HigB, an mRNA interferase from Shigella flexneri, poses a mixed chemical problem. Aromatic and other hydrophobic side chains lie among charged ones on its strands, loops and a nearby helix, so a binder must cover greasy patches without stranding charges away from water.

Target sequence: MHLITQKALKDAAEKYPQHKTELVALGNTIAKGYFKKPESLKAVFPSLDNFKYLDKHYVFNVGGNELRVVAMVFFESQKCYIREVMTHKEYDFFTAVHRTKGKK

Starting minibinder, 90 residues: NSLKRIVRIIVRIIKRIIKIIVNILKRILKKILARIKRAAGGKPSKKQKKLMENIIDMIDYLEYLFYAAESTLDKIQKELEKEIDAIESQ

Modelled complex:
């Protein structure tokens, strides 16, 4: 799968050096794999969640529950765009904002 | 408080304009993609396959770009509201 916006993972690895190895491994695993559908991706990343409020959005857990990596995944084209790397607190706020937009 | 309201309105207008432009571009690219698929008749040439792949990549990028722009504008809005608070709280 073509990993695009790798800068977001590199910036996160610099900001959270204690999670650098896992962030790099996440990026490498996505880049080297072929994932036909969401179930294929979840088989490699068991904690993968679909982000309920935005289409084509998925959430990876890094550092146990410390970090959330939010990405857009296009399975047909085998593209992955890393949007943001968040703490769990930042992610809760992100979820709340998009839940409200969905109700508008 | 009225300055913050003006900032929110401007950001909302910019987001709407970006969404409209992105949707127009995606619609055009989807029409071009459909015409190439029809011309290929289920057996696209090497050139046709590459062109279709490039168009799909542009459509996917435009969809991503809207969300990236929205997040950037939300961050800019927050920074501006913070600066307004700092000026008004002297």
């Amino acid at each position: 799968m073509h990993l695009i916006t790798q800068k977001a993972l590199k910036d996160a690895a610099e900001k959270y050096p204690q999670h650098k190895t896992e962030l790099v491994a996440l990026g490498n695993t996505i880049a080297k794999g072929y994932f036909k559908k969401p179930e294929s991706l979840k088989a490699v990343f068991p904690s993968l969640d679909n982000f309920k409020y935005l289409d084509k959005h998925y959430v990876f857990n890094v550092g146990g529950n410390e970090l959330r990596v939010v990405a857009m995944v296009f399975f047909e084209s085998q593209k992955c765009y890393i949007r943001e790397v968040m703490t769990h607190k930042e992610y809760d706020f992100f979820t709340a904002v998009h839940r409200t937009k969905g109700k508008k | 408080n009225s300055l913050k309201r003006i900032v929110r309105i401007i950001v909302r207008i910019i987001k709407r304009i970006i969404k409209i432009i992105v949707n127009i571009l995606k619609r055009i690219l989807k029409k071009i993609l459909a015409r190439i698929k029809r011309a290929a008749g289920g057996k696209p040439s090497k050139k046709q396959k590459k062109l279709m792949e490039n168009i799909i990549d542009m459509i996917d990028y435009l969809e991503y770009l809207f969300y990236a722009a929205e997040s950037t504008l939300d961050k800019i809005q927050k920074e501006l509201e913070k600066e307004i608070d700092a000026i008004e709280s002297q």

All structures and outcomes here are computed, with binding judged from modelled complexes rather than measured. Each variant modifies the running best, initially the starting design. Substituted residues belong to the binder, on its second helix unless noted, and the partners they touch belong to HigB.

## Variant 1

Y61 rests on HigB's Y81, Y67 lies against L54, H57, M72 and R83, and E63 and E70 pair with K56 and K101. Is binding tighter, looser or the same with Y61→H/E63→A/Y67→E/E70→M?

Prediction: Far looser. No reliable complex emerges, perhaps because two tyrosines and two salt bridges go at once.

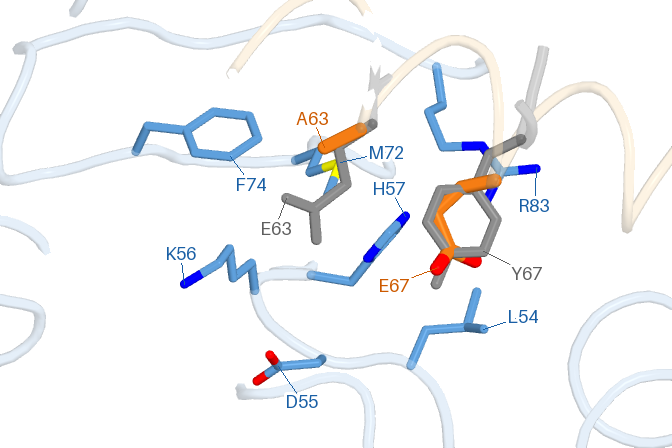
Y67→E/E63→A near HigB's K56, M72 and R83, with old side chains gray, new ones orange and target residues blue. The close-ups each come from a single predicted structure, whose polar contacts are dashed; the discussion ignores those that don't recur across predictions.

## Variant 2

D60 and S71 hydrogen-bond to HigB's S77 and R83, while D74 and K75 pair with K101 and E84. Does D60→M/S71→E/D74→Y/K75→N retain, exceed or fall short of the running best's binding?

Prediction: It falls far short. The binder's placement is uncertain, possibly for want of those polar anchors.

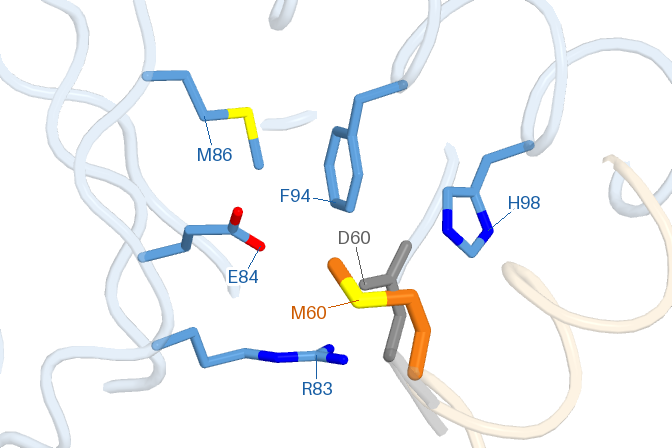
D60→M with HigB's R83, E84 and F94, the old binder overlaid on the new pose.

## Variant 3

D60, E63, Y67 and S71 span HigB's F74, K56, M72 and R83. Does D60→Y/E63→L/Y67→S/S71→Q favour or disfavour binding?

Prediction: It strongly disfavours binding. Without a dependable pose, no single substitution can be blamed.

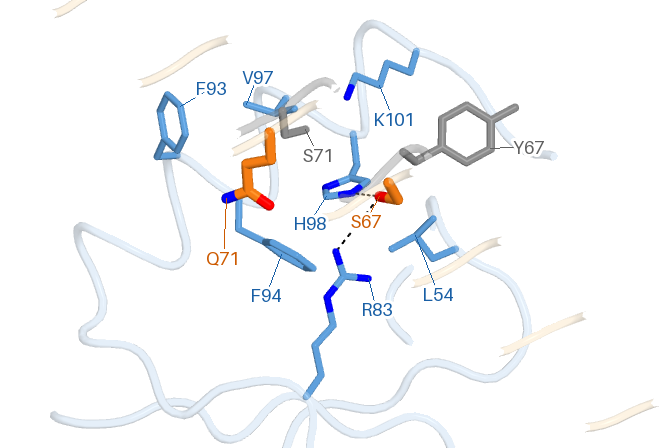
Y67→S/S71→Q with HigB's R83, F94 and H98, the old binder overlaid on the new pose.

## Variant 4

Y61 and Y64 share HigB's Y81, Y64 also reaches T5, and S71 bonds to R83. First-helix I32 has no steady partner. Would I32→L/Y61→F/Y64→F/S71→T help or hurt?

Prediction: Hurt, greatly. F64 loses T5 and F61 only grazes Y81, while T71 keeps the R83 bond. These modest shifts do not explain so large a drop.

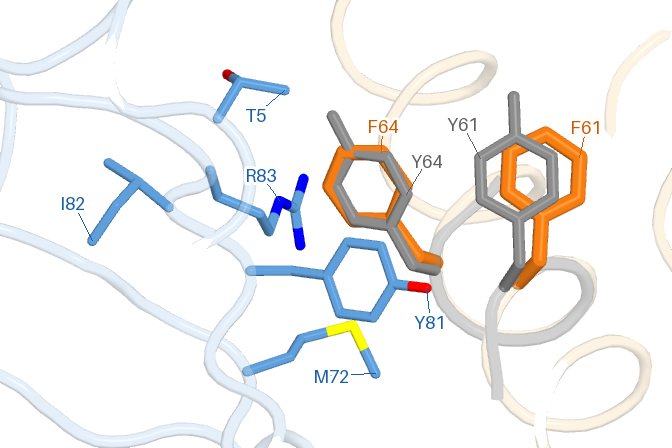
Y64→F/Y61→F beside HigB's T5, M72 and Y81.

## Variant 5

Y64 covers HigB's T5, M72, Y81 and R83, and I56 brushes S77. D74 pairs with K101, which first-helix K15 also approaches. Is binding tighter, looser or the same with K15→Y/I56→Q/Y64→W/D74→Q?

Prediction: Looser. W64 trades M72 for I82, and neutral Q74 cannot keep the salt bridge. Either change may contribute.

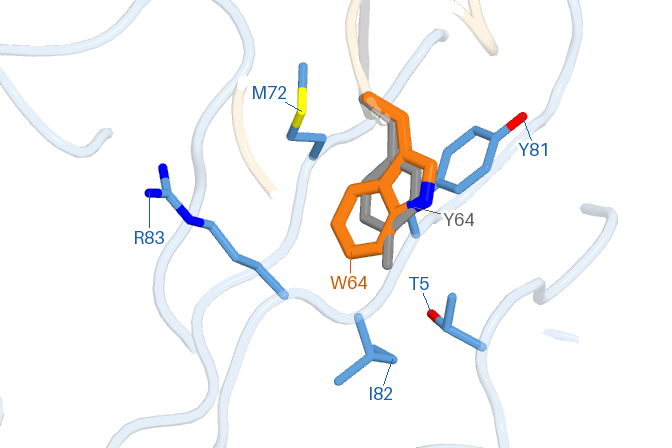
Y64→W among HigB's M72, Y81, I82 and R83.

## Variant 6

D57 and E63 pair with HigB's K79 and K56, D60 meets F74 and S77, and Y67 stretches from L54 to R83. Does D57→S/D60→E/E63→A/Y67→E retain, exceed or fall short of the running best's binding?

Prediction: It retains it. S57 hydrogen-bonds to K79, and E60 and E67 form salt bridges with K79 and R83, plausibly offsetting lost packing and ion pairs.

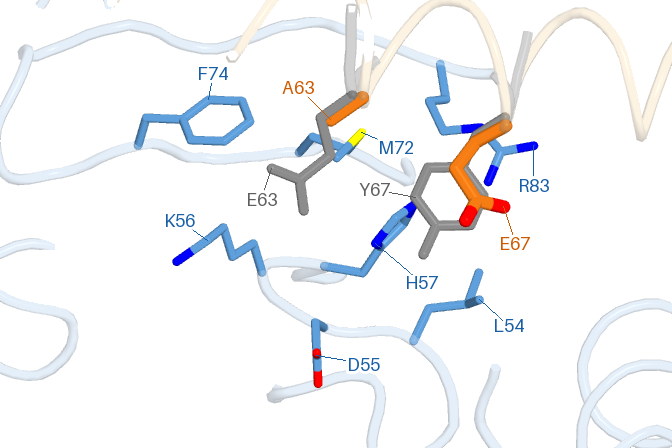
Y67→E/E63→A near HigB's K56, M72 and R83.

## Variant 7

I56, D57 and Y61 meet HigB's S77, K79 and Y81 respectively, and Y67 covers L54, H57, M72 and R83. Does I56→T/D57→S/Y61→F/Y67→E favour or disfavour binding?

Prediction: It does neither. E67 loses L54 but adds a salt bridge to R83, perhaps balancing lighter contact with K79 and Y81. The starting design remains the running best.

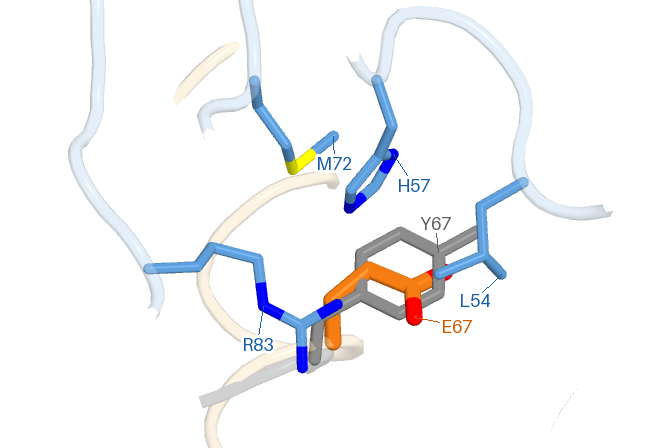
Y67→E beside HigB's L54, H57, M72 and R83.

## Variant 8

A68 and first-helix K19 lack steady partners. D60 meets HigB's F74 and S77, and Y64 covers T5, M72, Y81 and R83. Would K19→R/D60→E/Y64→F/A68→Q help or hurt?

Prediction: Help, and all four substitutions carry forward. Q68 lies against R83 and hydrogen-bonds to its side chain and backbone, which alanine's methyl cannot do. This seems the likeliest gain, since the other three add no partners.

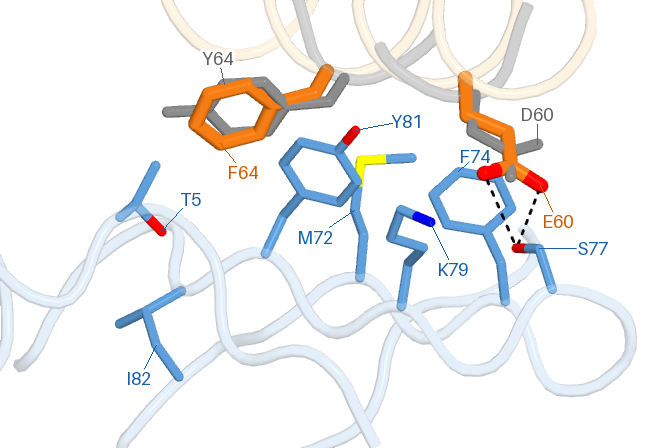
Y64→F/D60→E near HigB's M72, F74, S77 and Y81.

## Variant 9

Y61 now grazes HigB's Y81, E63 pairs with K56, and F64 and Y67 share M72 and R83. Is binding tighter, looser or the same with Y61→H/E63→D/F64→Y/Y67→W?

Prediction: Looser. H61 bonds to Y81, Y64 regains T5 and W67 adds H98, while the shorter D63 loses K56. The contacts give no clear reason for the decline.

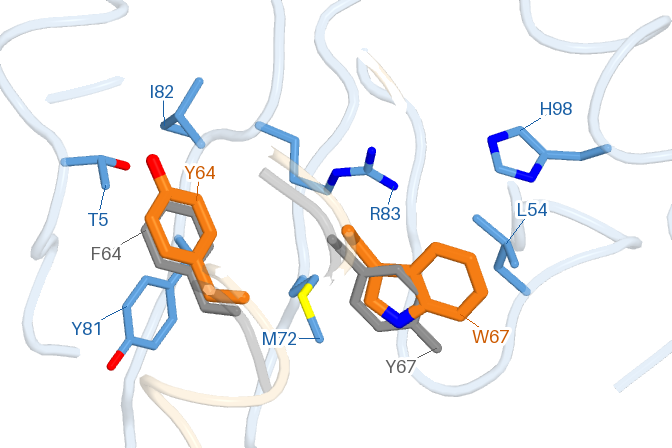
Y67→W/F64→Y among HigB's T5, M72, R83 and H98.

## Variant 10

D57 and E70 pair with HigB's K79 and K101, Y67 stretches from L54 to R83, and K78 has no steady partner. Does D57→S/Y67→E/E70→M/K78→F retain, exceed or fall short of the running best's binding?

Prediction: It exceeds it, and all four are kept. S57 hydrogen-bonds to K79, E67 pairs with R83, M70 brushes K101 and F78 settles on F93. Hydrophobic contact with HigB's helix may help, though no substitution is isolated.

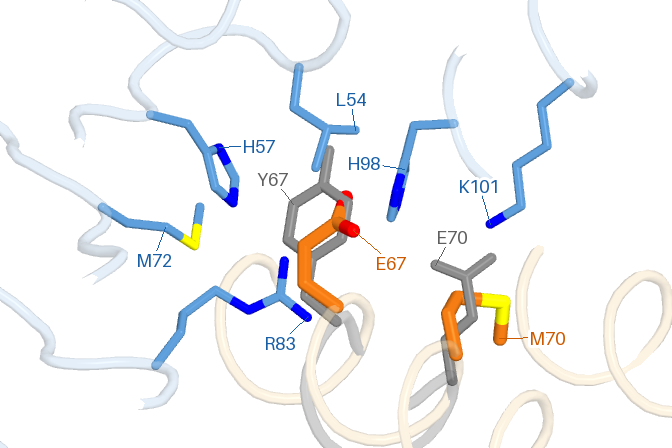
Y67→E/E70→M near HigB's H57, R83 and K101.

## Variant 11

S57 bonds to HigB's K79, E63 and E67 pair with K56 and R83, and F78 rests on F93. Does S57→D/E63→I/E67→Y/F78→M favour or disfavour binding?

Prediction: Neither, so the running best stays. D57 pairs with K79, I63 meets M72, Y67 regains L54 and M78 keeps F93. Packing gained apparently balances charge pairing lost.

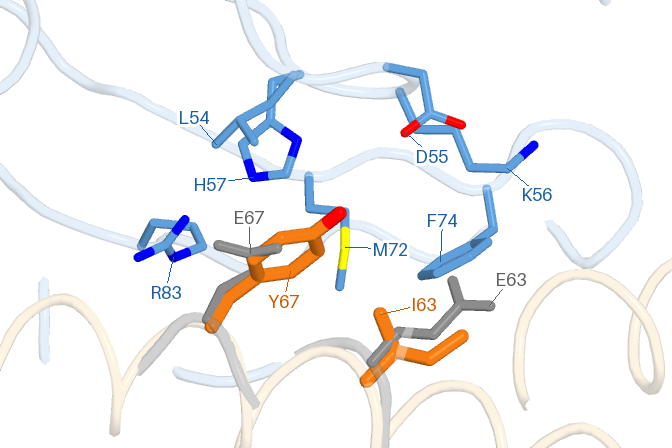
E67→Y/E63→I beside HigB's L54, K56, M72 and R83.

## Variant 12

S71 bonds to HigB's R83, Y61 grazes Y81, and D74 skims V97 and K101. First-helix I20 has no steady partner. Would I20→R/Y61→F/S71→T/D74→G help or hurt?

Prediction: Help, and all four carry forward. T71 bonds to R83 and H98 and rests on F94. The binder's K75 and F78 gain F93 and V97, although E67 loses its salt bridge. Threonine's methyl and glycine's small size may improve the fit against HigB's helix. Context seems to matter, since T71 reaches only R83 in variant 4.

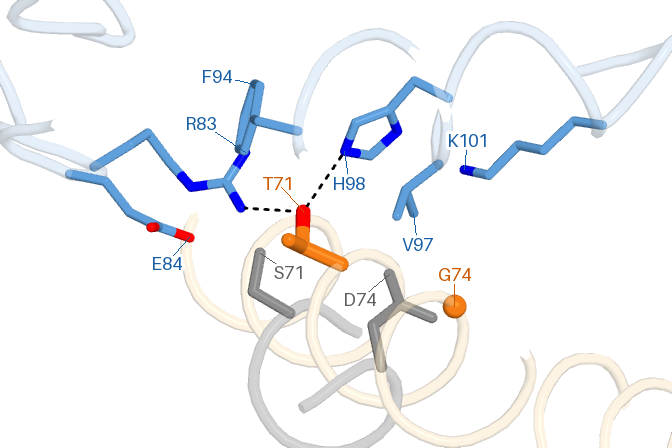
S71→T/D74→G near HigB's R83, F94, V97 and H98.

## Variant 13

E60 engages HigB's F74, S77 and K79, while F64, Q68 and T71 surround R83. Is binding tighter, looser or the same with E60→D/F64→Y/Q68→I/T71→V?

Prediction: Far looser, with no trustworthy pose. Isoleucine and valine side chains cannot hydrogen-bond, so R83 plausibly loses important polar partners.

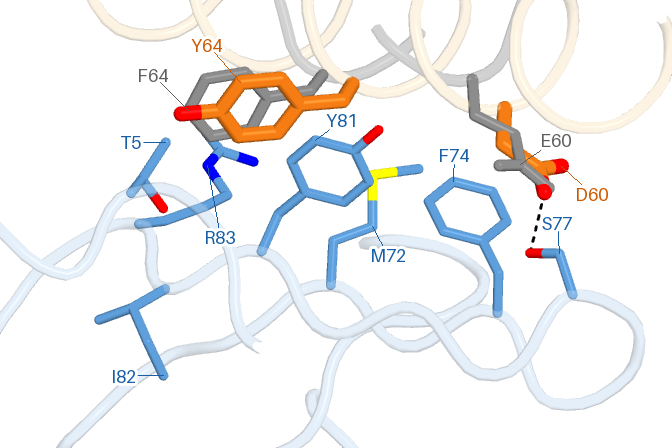
F64→Y/E60→D with HigB's F74, S77, Y81 and R83.

## Variant 14

E60 pairs with HigB's K79, F61 grazes Y81, T71 rests on F94, and F78 covers F93 and V97. Does E60→D/F61→Y/T71→S/F78→M retain, exceed or fall short of the running best's binding?

Prediction: It falls short. S71 keeps both hydrogen bonds but loses F94, and D60 no longer pairs with K79. These shorter side chains may cost more than Y61 and M78 gain on Y81 and A96.

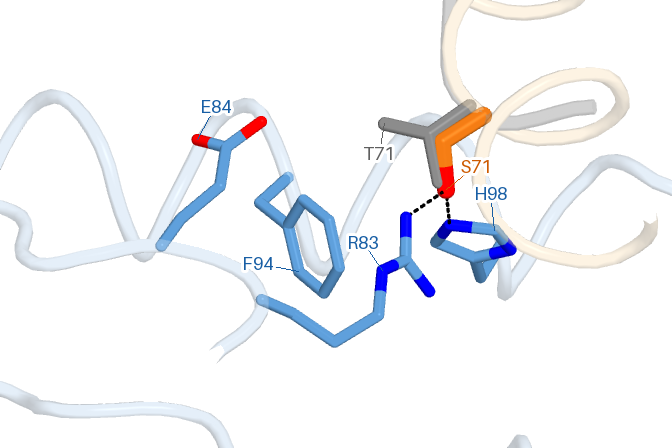
T71→S beside HigB's R83, F94 and H98.

## Variant 15

S57 bonds to HigB's K79, E63 pairs with K56, F64 touches T5, Y81 and R83, and F78 covers F93 and V97. Does S57→W/E63→M/F64→Y/F78→L favour or disfavour binding?

Prediction: It does neither. W57 and M63 lie along K79 and K56, perhaps replacing polar bonds with packing on the lysines' carbon chains. Y64 loses T5, and L78 keeps both partners.

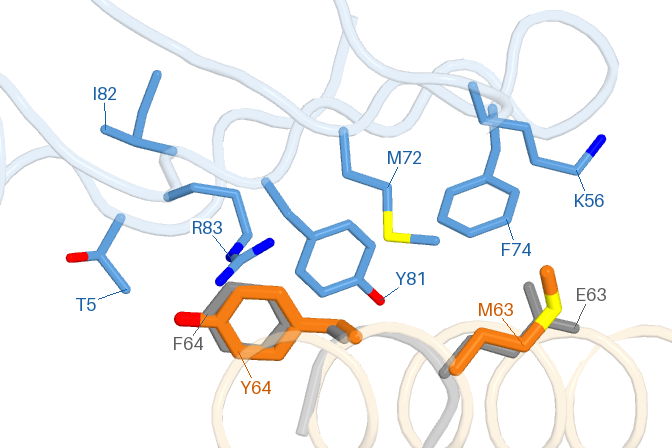
F64→Y/E63→M among HigB's K56, M72, F74 and Y81.

## Variant 16

E63 meets HigB's K56 and F74, E67 touches H57, M72 and R83, and F78 covers F93 and V97. First-helix K15 has no steady partner. Would K15→Q/E63→W/E67→S/F78→K help or hurt?

Prediction: Neither, really. S67 keeps only a backbone hydrogen bond with R83, but W63 spreads over D55, K56, M72 and F74, possibly compensating. K78 covers F93, A96 and V97, presumably with its carbon chain.

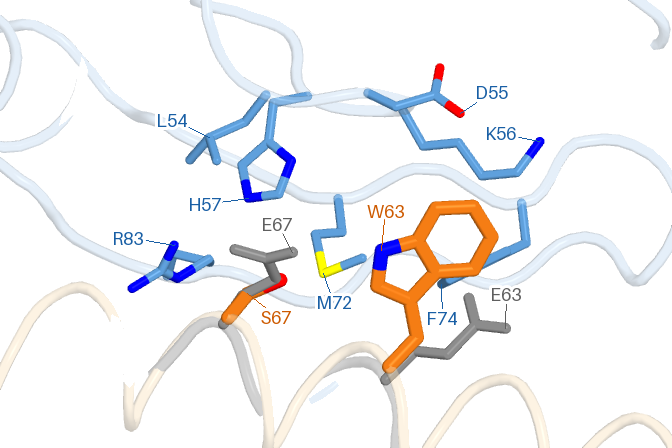
E63→W/E67→S near HigB's K56, M72, F74 and R83.

## What the predictions favour

Variant 12 is the overall best, predicted to bind far better than the start. It carries K19→R/I20→R/D57→S/D60→E/Y61→F/Y64→F/Y67→E/A68→Q/E70→M/S71→T/D74→G/K78→F.

Final sequence: NSLKRIVRIIVRIIKRIIRRIVNILKRILKKILARIKRAAGGKPSKKQKKLMENIISMIEFLEFLFEQAMTTLGKIQFELEKEIDAIESQ

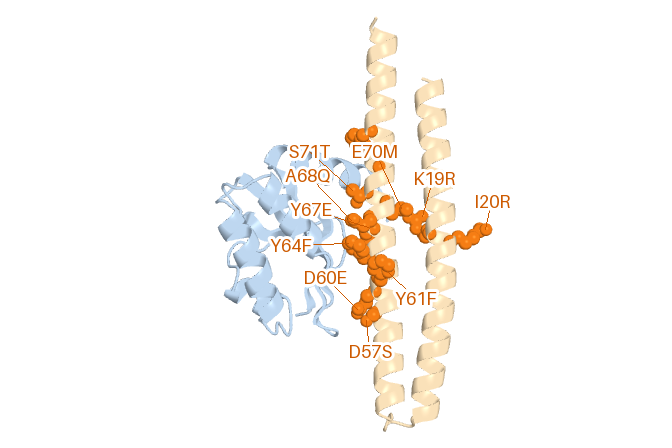
The final complex, with HigB pale blue, the binder pale orange and side chains that differ from the start as orange spheres.

The predictions favour a binder helix that surrounds HigB's R83 with hydrogen bonds and covers hydrophobic patches on either side. This suggests glutamine at 68 for R83, threonine at 71 for R83, F94 and H98, phenylalanine at 64 for Y81, and glutamate at 60 for F74, S77 and K79. Lysine at 75 pairs with HigB's E84, and position 78 suits a ring or long carbon chain against F93 and V97.

Binder positions 57, 63 and 67 accept varied chemistry. The predictions argue against making 68 and 71 both nonpolar, shortening 60 and 71 together, or removing several polar anchors without replacement. Because substitutions always come in groups, each preference remains an inference.